The target is a redox-active protein (C_GCAxxG_C_C) from Eubacteriales.

Target sequence, possibly a single domain: MKRLAYKYYCEGYGCGQCIIKAADEKYGLNLNSDLLRAAGALGNGCGYGGICTALTSAIMIFGIMFDEITAKSLRITFLEDFNGKYNNFNCCSLSAKFDCGDIIEYAADIADRLIAAELEKNHSSRL

Starting nanobody, numbered sequentially along the chain: QVQLQESGGGLVQAGGSLRLSCTASGRTDSIYLMGWFRQAPGKDREFVAAINRKGTRTDNAGSVKGRFTISRDNAKNTVYLQMNSLKPEDTAVYYCAALEPHGDGGPGGYGYWGQGTQVTVSS

Co-folded model of the target and the binder:
């Protein structure tokens, strides 16, 4: 997901849209275009410098791919990892200190690792 | 608050080369990406290439990979598109674009656009 998300960022997709398109392509989710349009509206921390849309979009992908209990568990691990590197979730603070391309890539990389591990876990629990 | 000016377009034979330039002026220190897009008659505008602020990372569309190279000179606030092995399919208006993290952007997050420069590749 990491390199795909950066590619979409260079193509001009919004921060959350980059995550959604990268997940859709890598995991073959065949996502509805309405999701991509909705994520576009959430850009720039909901237009107010709030929570980074790359983060919220990754969490939405967890909810699409897994049941709600699993998705909420992945959300906690995801946000703890991200906070460990950046010590912030807000668009206005992150974009003032860091390159948003790097933020998008790191969020995509965490999400990709967590998705892959959860898919392998489900595969391994088959009898 | 950012103005973009393209130059270097023109007519060229297939297999030839051109170098496009885009000079940025105004509040350029907030720009995170510079990119090139193109629009052929009757087609949607398409991504060509982008370069980050430091010039350390680039990305190219698959259709131009290996033929087009994006670069920049930060001292001149100028981004270049070196176009080699040109094909008639490369005929389009080429637009320079700039992306800011907090801009009320146009389509796809790029908020600033040049007026465009025509590139025509004859067979």
């Amino acid at each position: 997901m990491k390199r795909l998300a950066y590619k979409y960022y260079c193509e001009g997709y919004g921060c959350g849209q980059c995550i959604i398109k990268a997940a859709d392509e890598k995991y073959g989710l065949n996502l509805n275009s309405d999701l991509l349009r909705a994520a576009g509206a959430l850009g720039n921390g909901c237009g107010y410098g709030g929570i980074c849309t790359a983060l919220t979009s990754a969490i939405m992908i967890f909810g699409i791919m897994f049941d709600e209990i699993t998705a909420k568990s992945l959300r906690i691990t995801f946000l703890e990892d991200f906070n460990g590197k950046y010590n912030n979730f807000n668009c206005c603070s992150l974009s003032a200190k860091f390159d948003c391309g790097d933020i998008i890539e790191y969020a995509a990389d965490i999400a990709d690792r967590l998705i892959a591990a959860e898919l392998e876990k489900n595969h391994s629990s088959r009898l | 608050q950012v103005q973009l000016q393209e130059s270097g377009g023109g007519l060229v034979q297939a297999g030839g080369s051109l170098r496009l330039s885009c000079t940025a002026s105004g509040r350029t220190d907030s720009i995170y990406l510079m990119g090139w897009f193109r629009q052929a008659p009757g087609k949607d505008r398409e991504f060509v290439a982008a370069i980050n602020r430091k010039g350390t990372r680039t990305d190219n569309a698959g259709s131009v990979k290996g033929r087009f190279t994006i670069s920049r000179d930060n001292a001149k606030n100028t981004v270049y598109l070196q176009m080699n092995s040109l094909k008639p399919e490369d005929t389009a208006v080429y637009y320079c674009a700039a992306l800011e993290p907090h801009g009320d952007g146009g389509p796809g997050g790029y908020g600033y656009w040049g007026q465009g420069t025509q590139v025509t590749v004859s067979s």

All structures and binding effects described here are computed, not measured.

## Trial 1

What does Tyr110Ile do in the nanobody's CDR3? The variant is predicted to bind much more weakly than the starting design. Tyr110 hydrogen-bonds to the backbone of target Cys10 and rests against Cys10 and Gly12. Isoleucine has neither the ring nor the hydroxyl, and no reliable complex emerges.

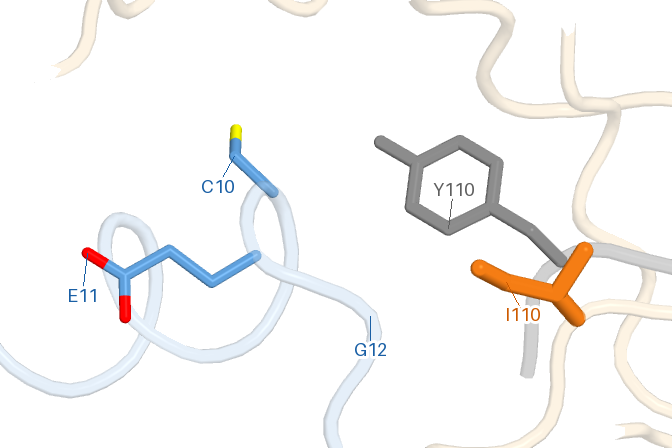
Tyr110Ile, with the old side chain in gray, the new one in orange, and target Cys10, Glu11 and Gly12 in blue. Throughout, dashed lines are the polar contacts of just the one model drawn; some don't hold up in repeat predictions, and the text doesn't count them.

## Trial 2

How does Tyr110Met fare? Predicted binding is far weaker, again without a dependable pose. Methionine is longer and more flexible than isoleucine, so hydrophobic bulk alone seems unable to replace tyrosine's hold on target Cys10.

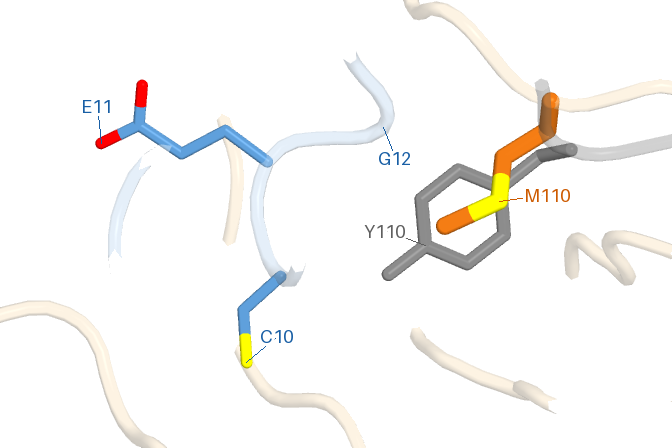
Tyr110Met beside target Cys10, Glu11 and Gly12.

## Trial 3

What follows from Leu33Ile in CDR1? This design is predicted to bind much more weakly. Leu33 lies against Tyr9 and Cys10 in a target helix, whereas the isoleucine variant cannot be placed with confidence. The two residues are isomers, so branching next to the backbone may be the difficulty.

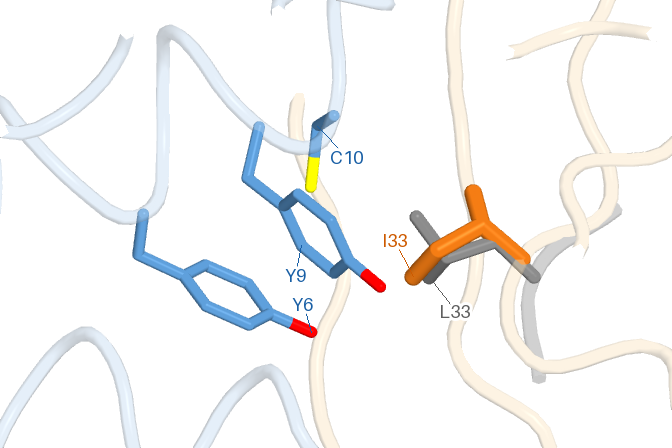
Leu33Ile near target Tyr6, Tyr9 and Cys10.

## Trial 4

What comes of Gly111Asp in CDR3? Predicted binding stays about the same, and the mutation is not kept. Neither residue holds a steady target contact. Nearby, the loop trades contacts with target Gly12, Cys91 and Ser95 for others with Glu11, Tyr13 and Asn44, apparently evenly.

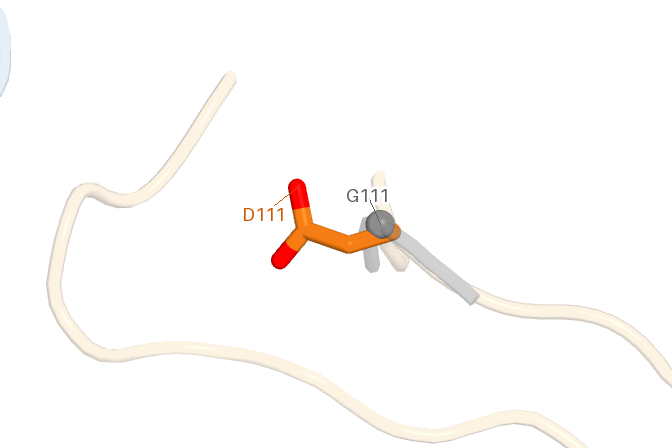
Gly111Asp, with no target residue close enough to draw.

## Trial 5

What is the effect of Arg57Ile in CDR2? The nanobody is predicted to bind far more weakly. Arg57 leans on target Tyr6 and forms a salt bridge with Glu105. Short, uncharged isoleucine cannot form that bridge, which may be why no convincing pose is found.

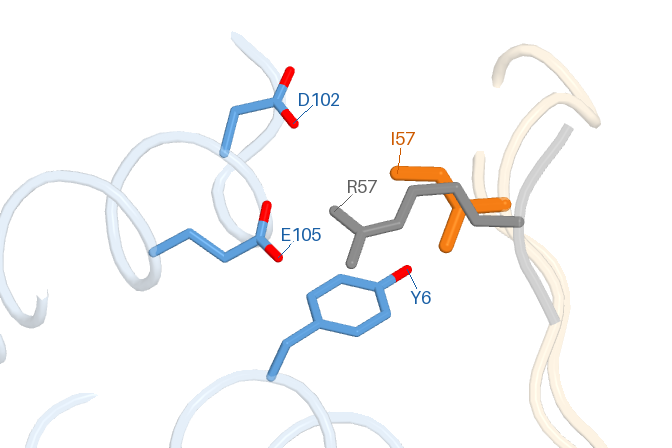
Arg57Ile with target Tyr6, Asp102 and Glu105.

## Trial 6

How does Asp59Asn in CDR2 compare? Binding is predicted to be essentially unchanged, so the starting design remains the current lead. Asparagine preserves the contact with target Cys10 and removes a negative charge near Glu11. That repulsion seems to cost little.

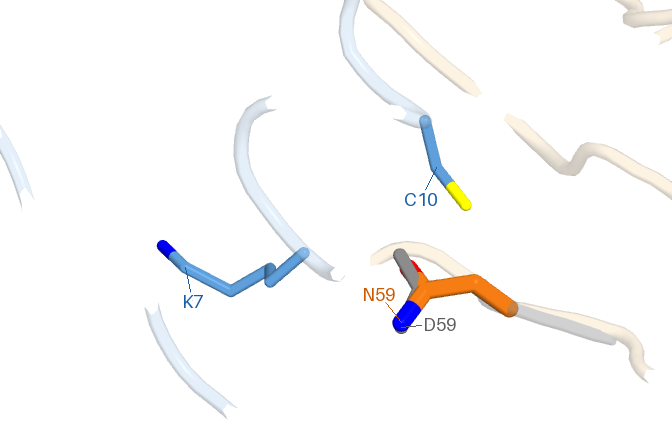
Asp59Asn next to target Lys7 and Cys10.

## Trial 7

What happens with Arg57Leu/Pro101Val, in CDR2 and CDR3? The pair is predicted to bind much more weakly, with no trustworthy pose. It removes both the arginine that pairs with target Glu105 and the proline that sits against Ser95 and Cys100. Their effects cannot be separated, although the result echoes Arg57Ile.

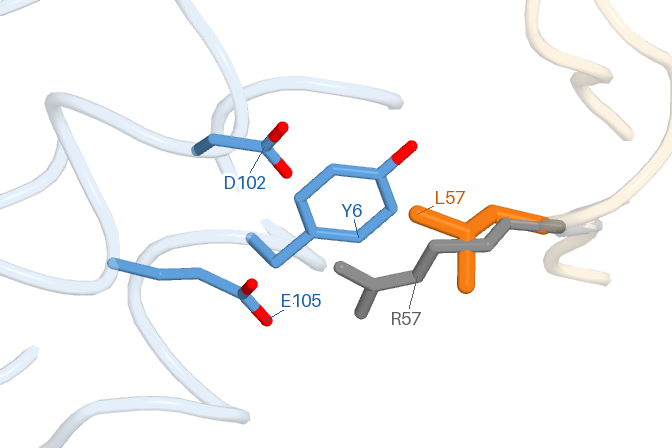
Arg57Leu near target Tyr6, Asp102 and Glu105, with the variant laid onto the earlier design's pose.

## Trial 8

What does Leu99Phe/Gly106Asp do in CDR3? It is predicted to bind more tightly and becomes the current lead. Leu99 touches target Tyr9, while the larger phenylalanine also reaches Gly12. Position 106 has no steady contact before or after.

The nanobody's Tyr32 and Asn52 gain hydrogen bonds to target Ser95 and Asp99, respectively, while some packing elsewhere is lost. This trial alone cannot credit either mutation.

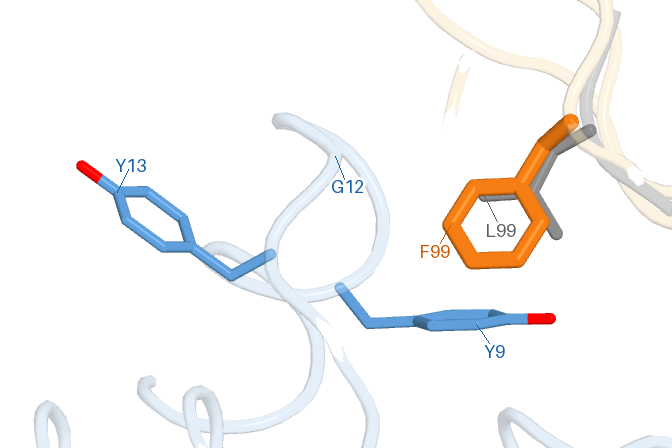
Leu99Phe beside target Tyr9, Gly12 and Tyr13.

## Trial 9

How does Gly108Pro in CDR3 fare? The variant is predicted to bind more weakly than the current lead. Both residues only graze target Gly12, but neighboring Gly109 loses its backbone hydrogen bond to Gly12, and Tyr32 loses a bond to target Ser95. Proline's rigid ring may restrict the loop's shape.

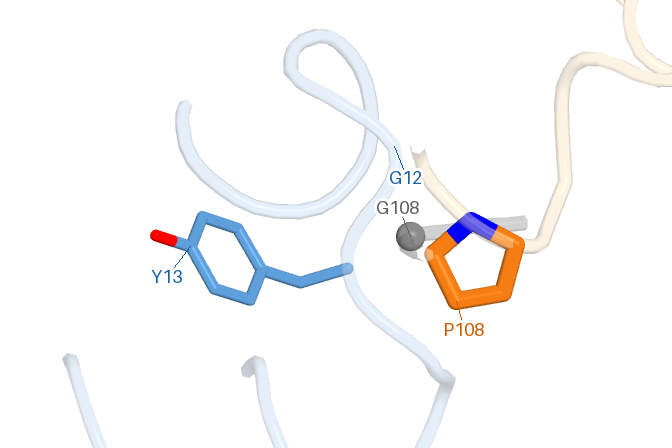
Gly108Pro near target Gly12 and Tyr13.

## Trial 10

What comes of the CDR3 reversal Phe99Leu? Predicted binding hardly moves, and the current lead keeps Phe99. Leucine gives up steady contact with target Tyr9 and Gly12, and a hydrogen bond from Tyr32 to target Ser95 disappears. Phenylalanine alone therefore seems not to account for the gain in trial 8, and the contacts do not explain what the nanobody's Asp106 might add.

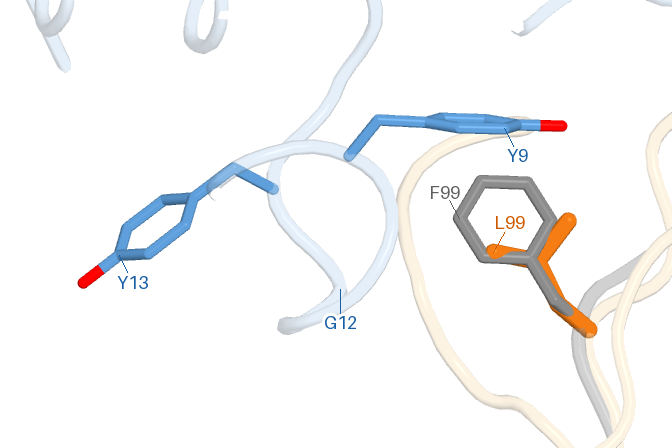
Phe99Leu beside target Tyr9, Gly12 and Tyr13.

## Trial 11

What follows from Asn52Asp/Asp59Ala in CDR2? Together they are predicted to bind more weakly. Asn52's hydrogen bond to target Asp99 gives way to two negative charges close together, while Ala59 still touches target Cys10. Repulsion is a plausible cause, though neither mutation is tested alone.

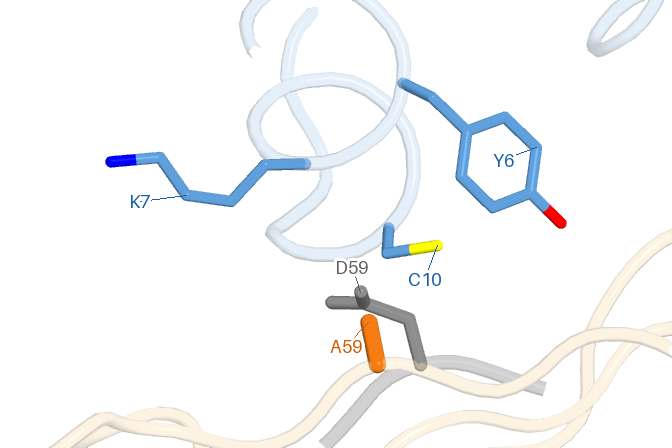
Asp59Ala with target Tyr6, Lys7 and Cys10.

## Trial 12

What is the effect of Asp59Tyr in CDR2? This nanobody is predicted to bind more tightly and takes over as the current lead. Aspartate packs only against target Cys10, whereas tyrosine also covers Tyr6 and Lys7. Since the earlier change to asparagine made little difference, the ring's broader contact with the helix probably matters more than the lost charge.

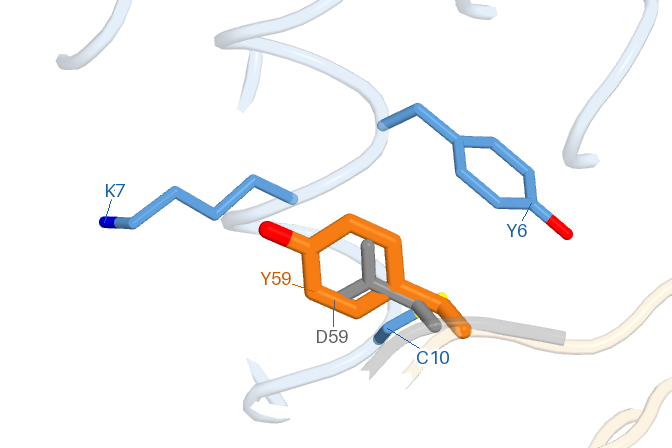
Asp59Tyr against target Tyr6, Lys7 and Cys10.

## Trial 13

What happens with Tyr32Gln in CDR1? Tighter binding is predicted, making this the current lead. In the preceding design, Tyr32 rests on target Ser95 and Cys100. Glutamine stays against Cys100 and hydrogen-bonds to the backbone of Ser95, Phe98 and Cys100.

Its amide can both donate and accept hydrogen bonds, which likely suits the backbone where this target helix gives way to a loop. Elsewhere, Phe99 exchanges target Gly12 for Cys15, and Arg57 loses a salt bridge to target Asp102.

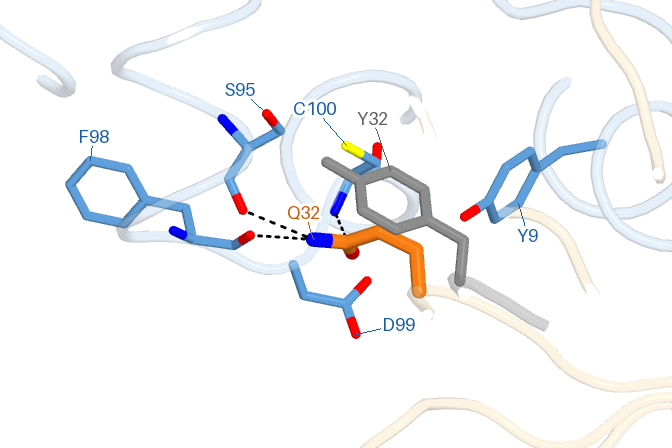
Tyr32Gln among target Tyr9, Ser95, Phe98, Asp99 and Cys100.

## Trial 14

How does Arg57Asp in CDR2 compare? It is predicted to bind more weakly. Aspartate still touches target Tyr6, but replaces the Glu105 salt bridge with a negative charge near Asp102 and Glu105. This acidic patch appears to prefer a positive partner. The contacts do not explain why the drop is smaller than with isoleucine, which was tried in an earlier design.

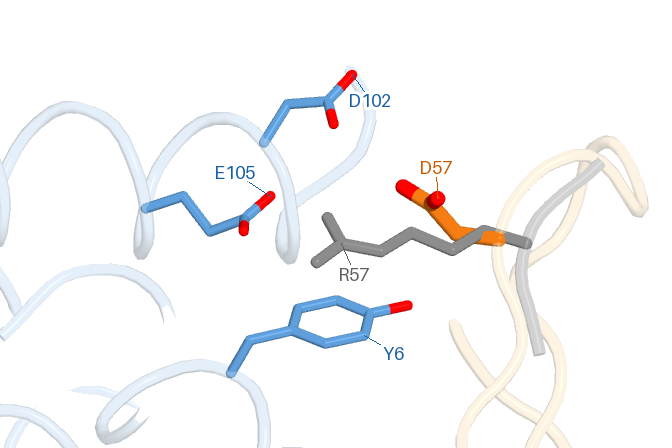
Arg57Asp facing target Tyr6, Asp102 and Glu105.

## Trial 15

What does Leu33Val/Gly108Glu do, in CDR1 and CDR3? The combination is predicted to bind far more weakly. Valine retains the contact with target Tyr9, and position 108 still only brushes the target. However, Gln32 loses its bond to target Phe98, and Phe99 leaves target Cys15. Valine branches as isoleucine does, recalling Leu33Ile, but losing the flexible glycine could also contribute.

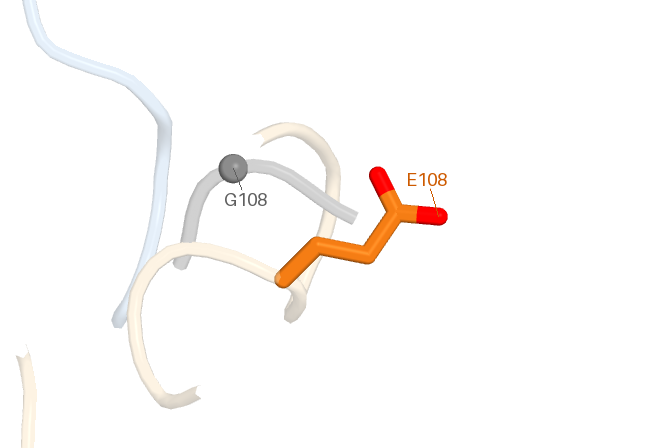
Gly108Glu, with the old binder laid onto the new pose and no target residue close enough to draw.

## Trial 16

What comes of Tyr59Gln/Tyr110Gln, in CDR2 and CDR3? Predicted binding is much weaker. Gln59 keeps target Cys10 but exchanges Lys7 for Tyr6. Gln110 loses both the hydrogen bond and the packing with Cys10, and scarcely reaches Gly12. The earlier replacements of Tyr110 make it the likelier cause, although both rings go at once.

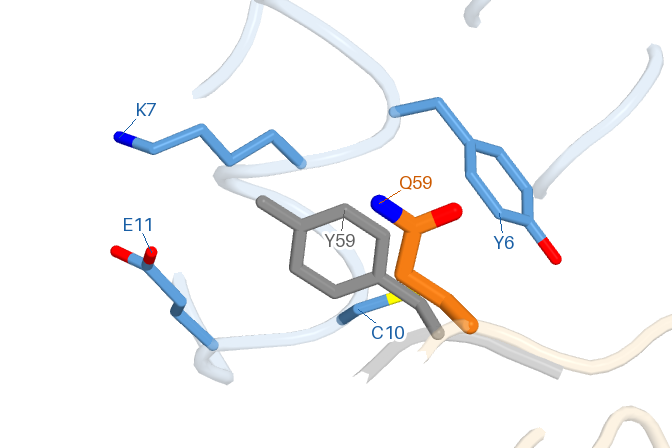
Tyr59Gln near target Tyr6, Lys7, Cys10 and Glu11.

## Trial 17

How does Asn52Gly/Phe99Val fare, in CDR2 and CDR3? This variant is predicted to bind more weakly. Position 52 makes only glancing contact either way. Phe99 lies against target Tyr9 and Cys15, while valine just skims Tyr9, and new hydrogen bonds from Arg53 to target Phe98 and Asp99 do not appear to compensate. Valine may be too small, though leucine was tolerated earlier and Asn52Gly could share the cost.

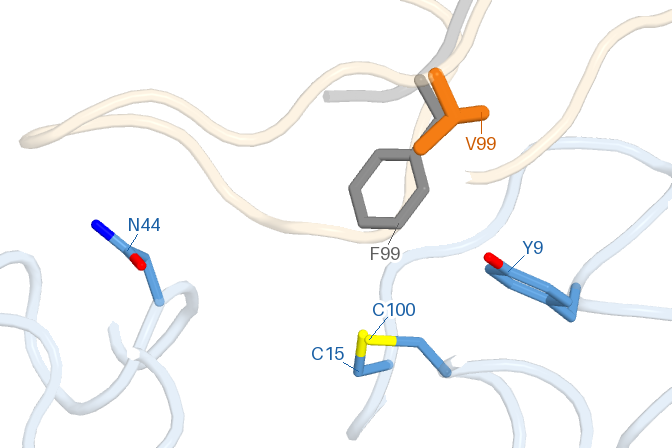
Phe99Val with target Tyr9, Cys15, Asn44 and Cys100.

## Trial 18

What follows from Gln32Ile in CDR1? Weaker binding is predicted. Isoleucine nestles against target Tyr9 and Cys100, but its side chain cannot make glutamine's hydrogen bonds to the target backbone. This supports the idea that those bonds underlie glutamine's advantage.

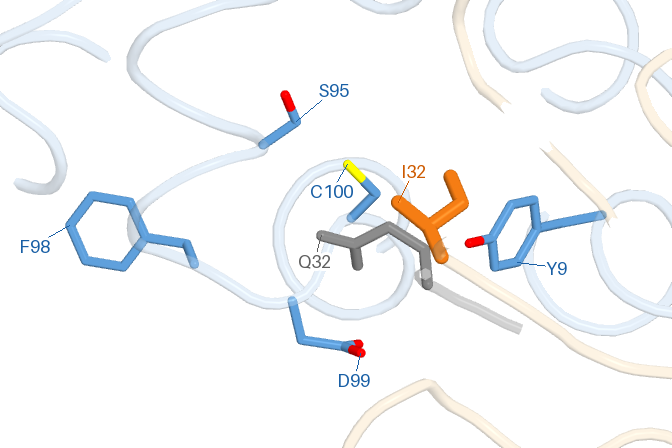
Gln32Ile among target Tyr9, Ser95, Phe98, Asp99 and Cys100.

## What this target wants

The best design overall comes from trial 13 and carries Tyr32Gln/Asp59Tyr/Leu99Phe/Gly106Asp. It has a confidently modelled interface and is predicted to bind much more tightly than the starting nanobody.

Final sequence: QVQLQESGGGLVQAGGSLRLSCTASGRTDSIQLMGWFRQAPGKDREFVAAINRKGTRTYNAGSVKGRFTISRDNAKNTVYLQMNSLKPEDTAVYYCAAFEPHGDGDPGGYGYWGQGTQVTVSS

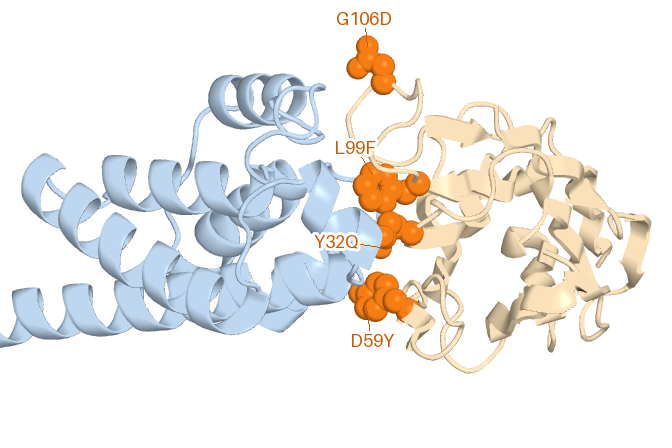
The final complex, with the target in pale blue, the nanobody in pale orange and the side chains that differ from the start as orange spheres.

Around target Tyr9 and Cys10, the predictions favor aromatic and hydrophobic cover. The nanobody's Tyr110 supplies packing and a hydrogen bond to the target backbone, Tyr59 spans target Lys7 and Cys10, and Leu33 meets target Tyr9. Position 99 accepts phenylalanine or leucine. Framework Phe37 and Phe47, along with Ala50, add untested contacts around target Cys10 and Glu11.

Elsewhere, the predictions favor polar partners: glutamine at nanobody position 32 for the backbone of target Ser95, Phe98 and Cys100, and arginine at 57 for target Glu105. The nanobody's Pro101 and His102 also engage target Ser95, though neither is changed alone.

The predictions argue against replacing Tyr110 or Arg57, branching near the backbone at position 33, a purely hydrophobic side chain at 32, and proline at 108. They also disfavor negative charge facing target Asp102 and Glu105 and, less certainly, Asp99.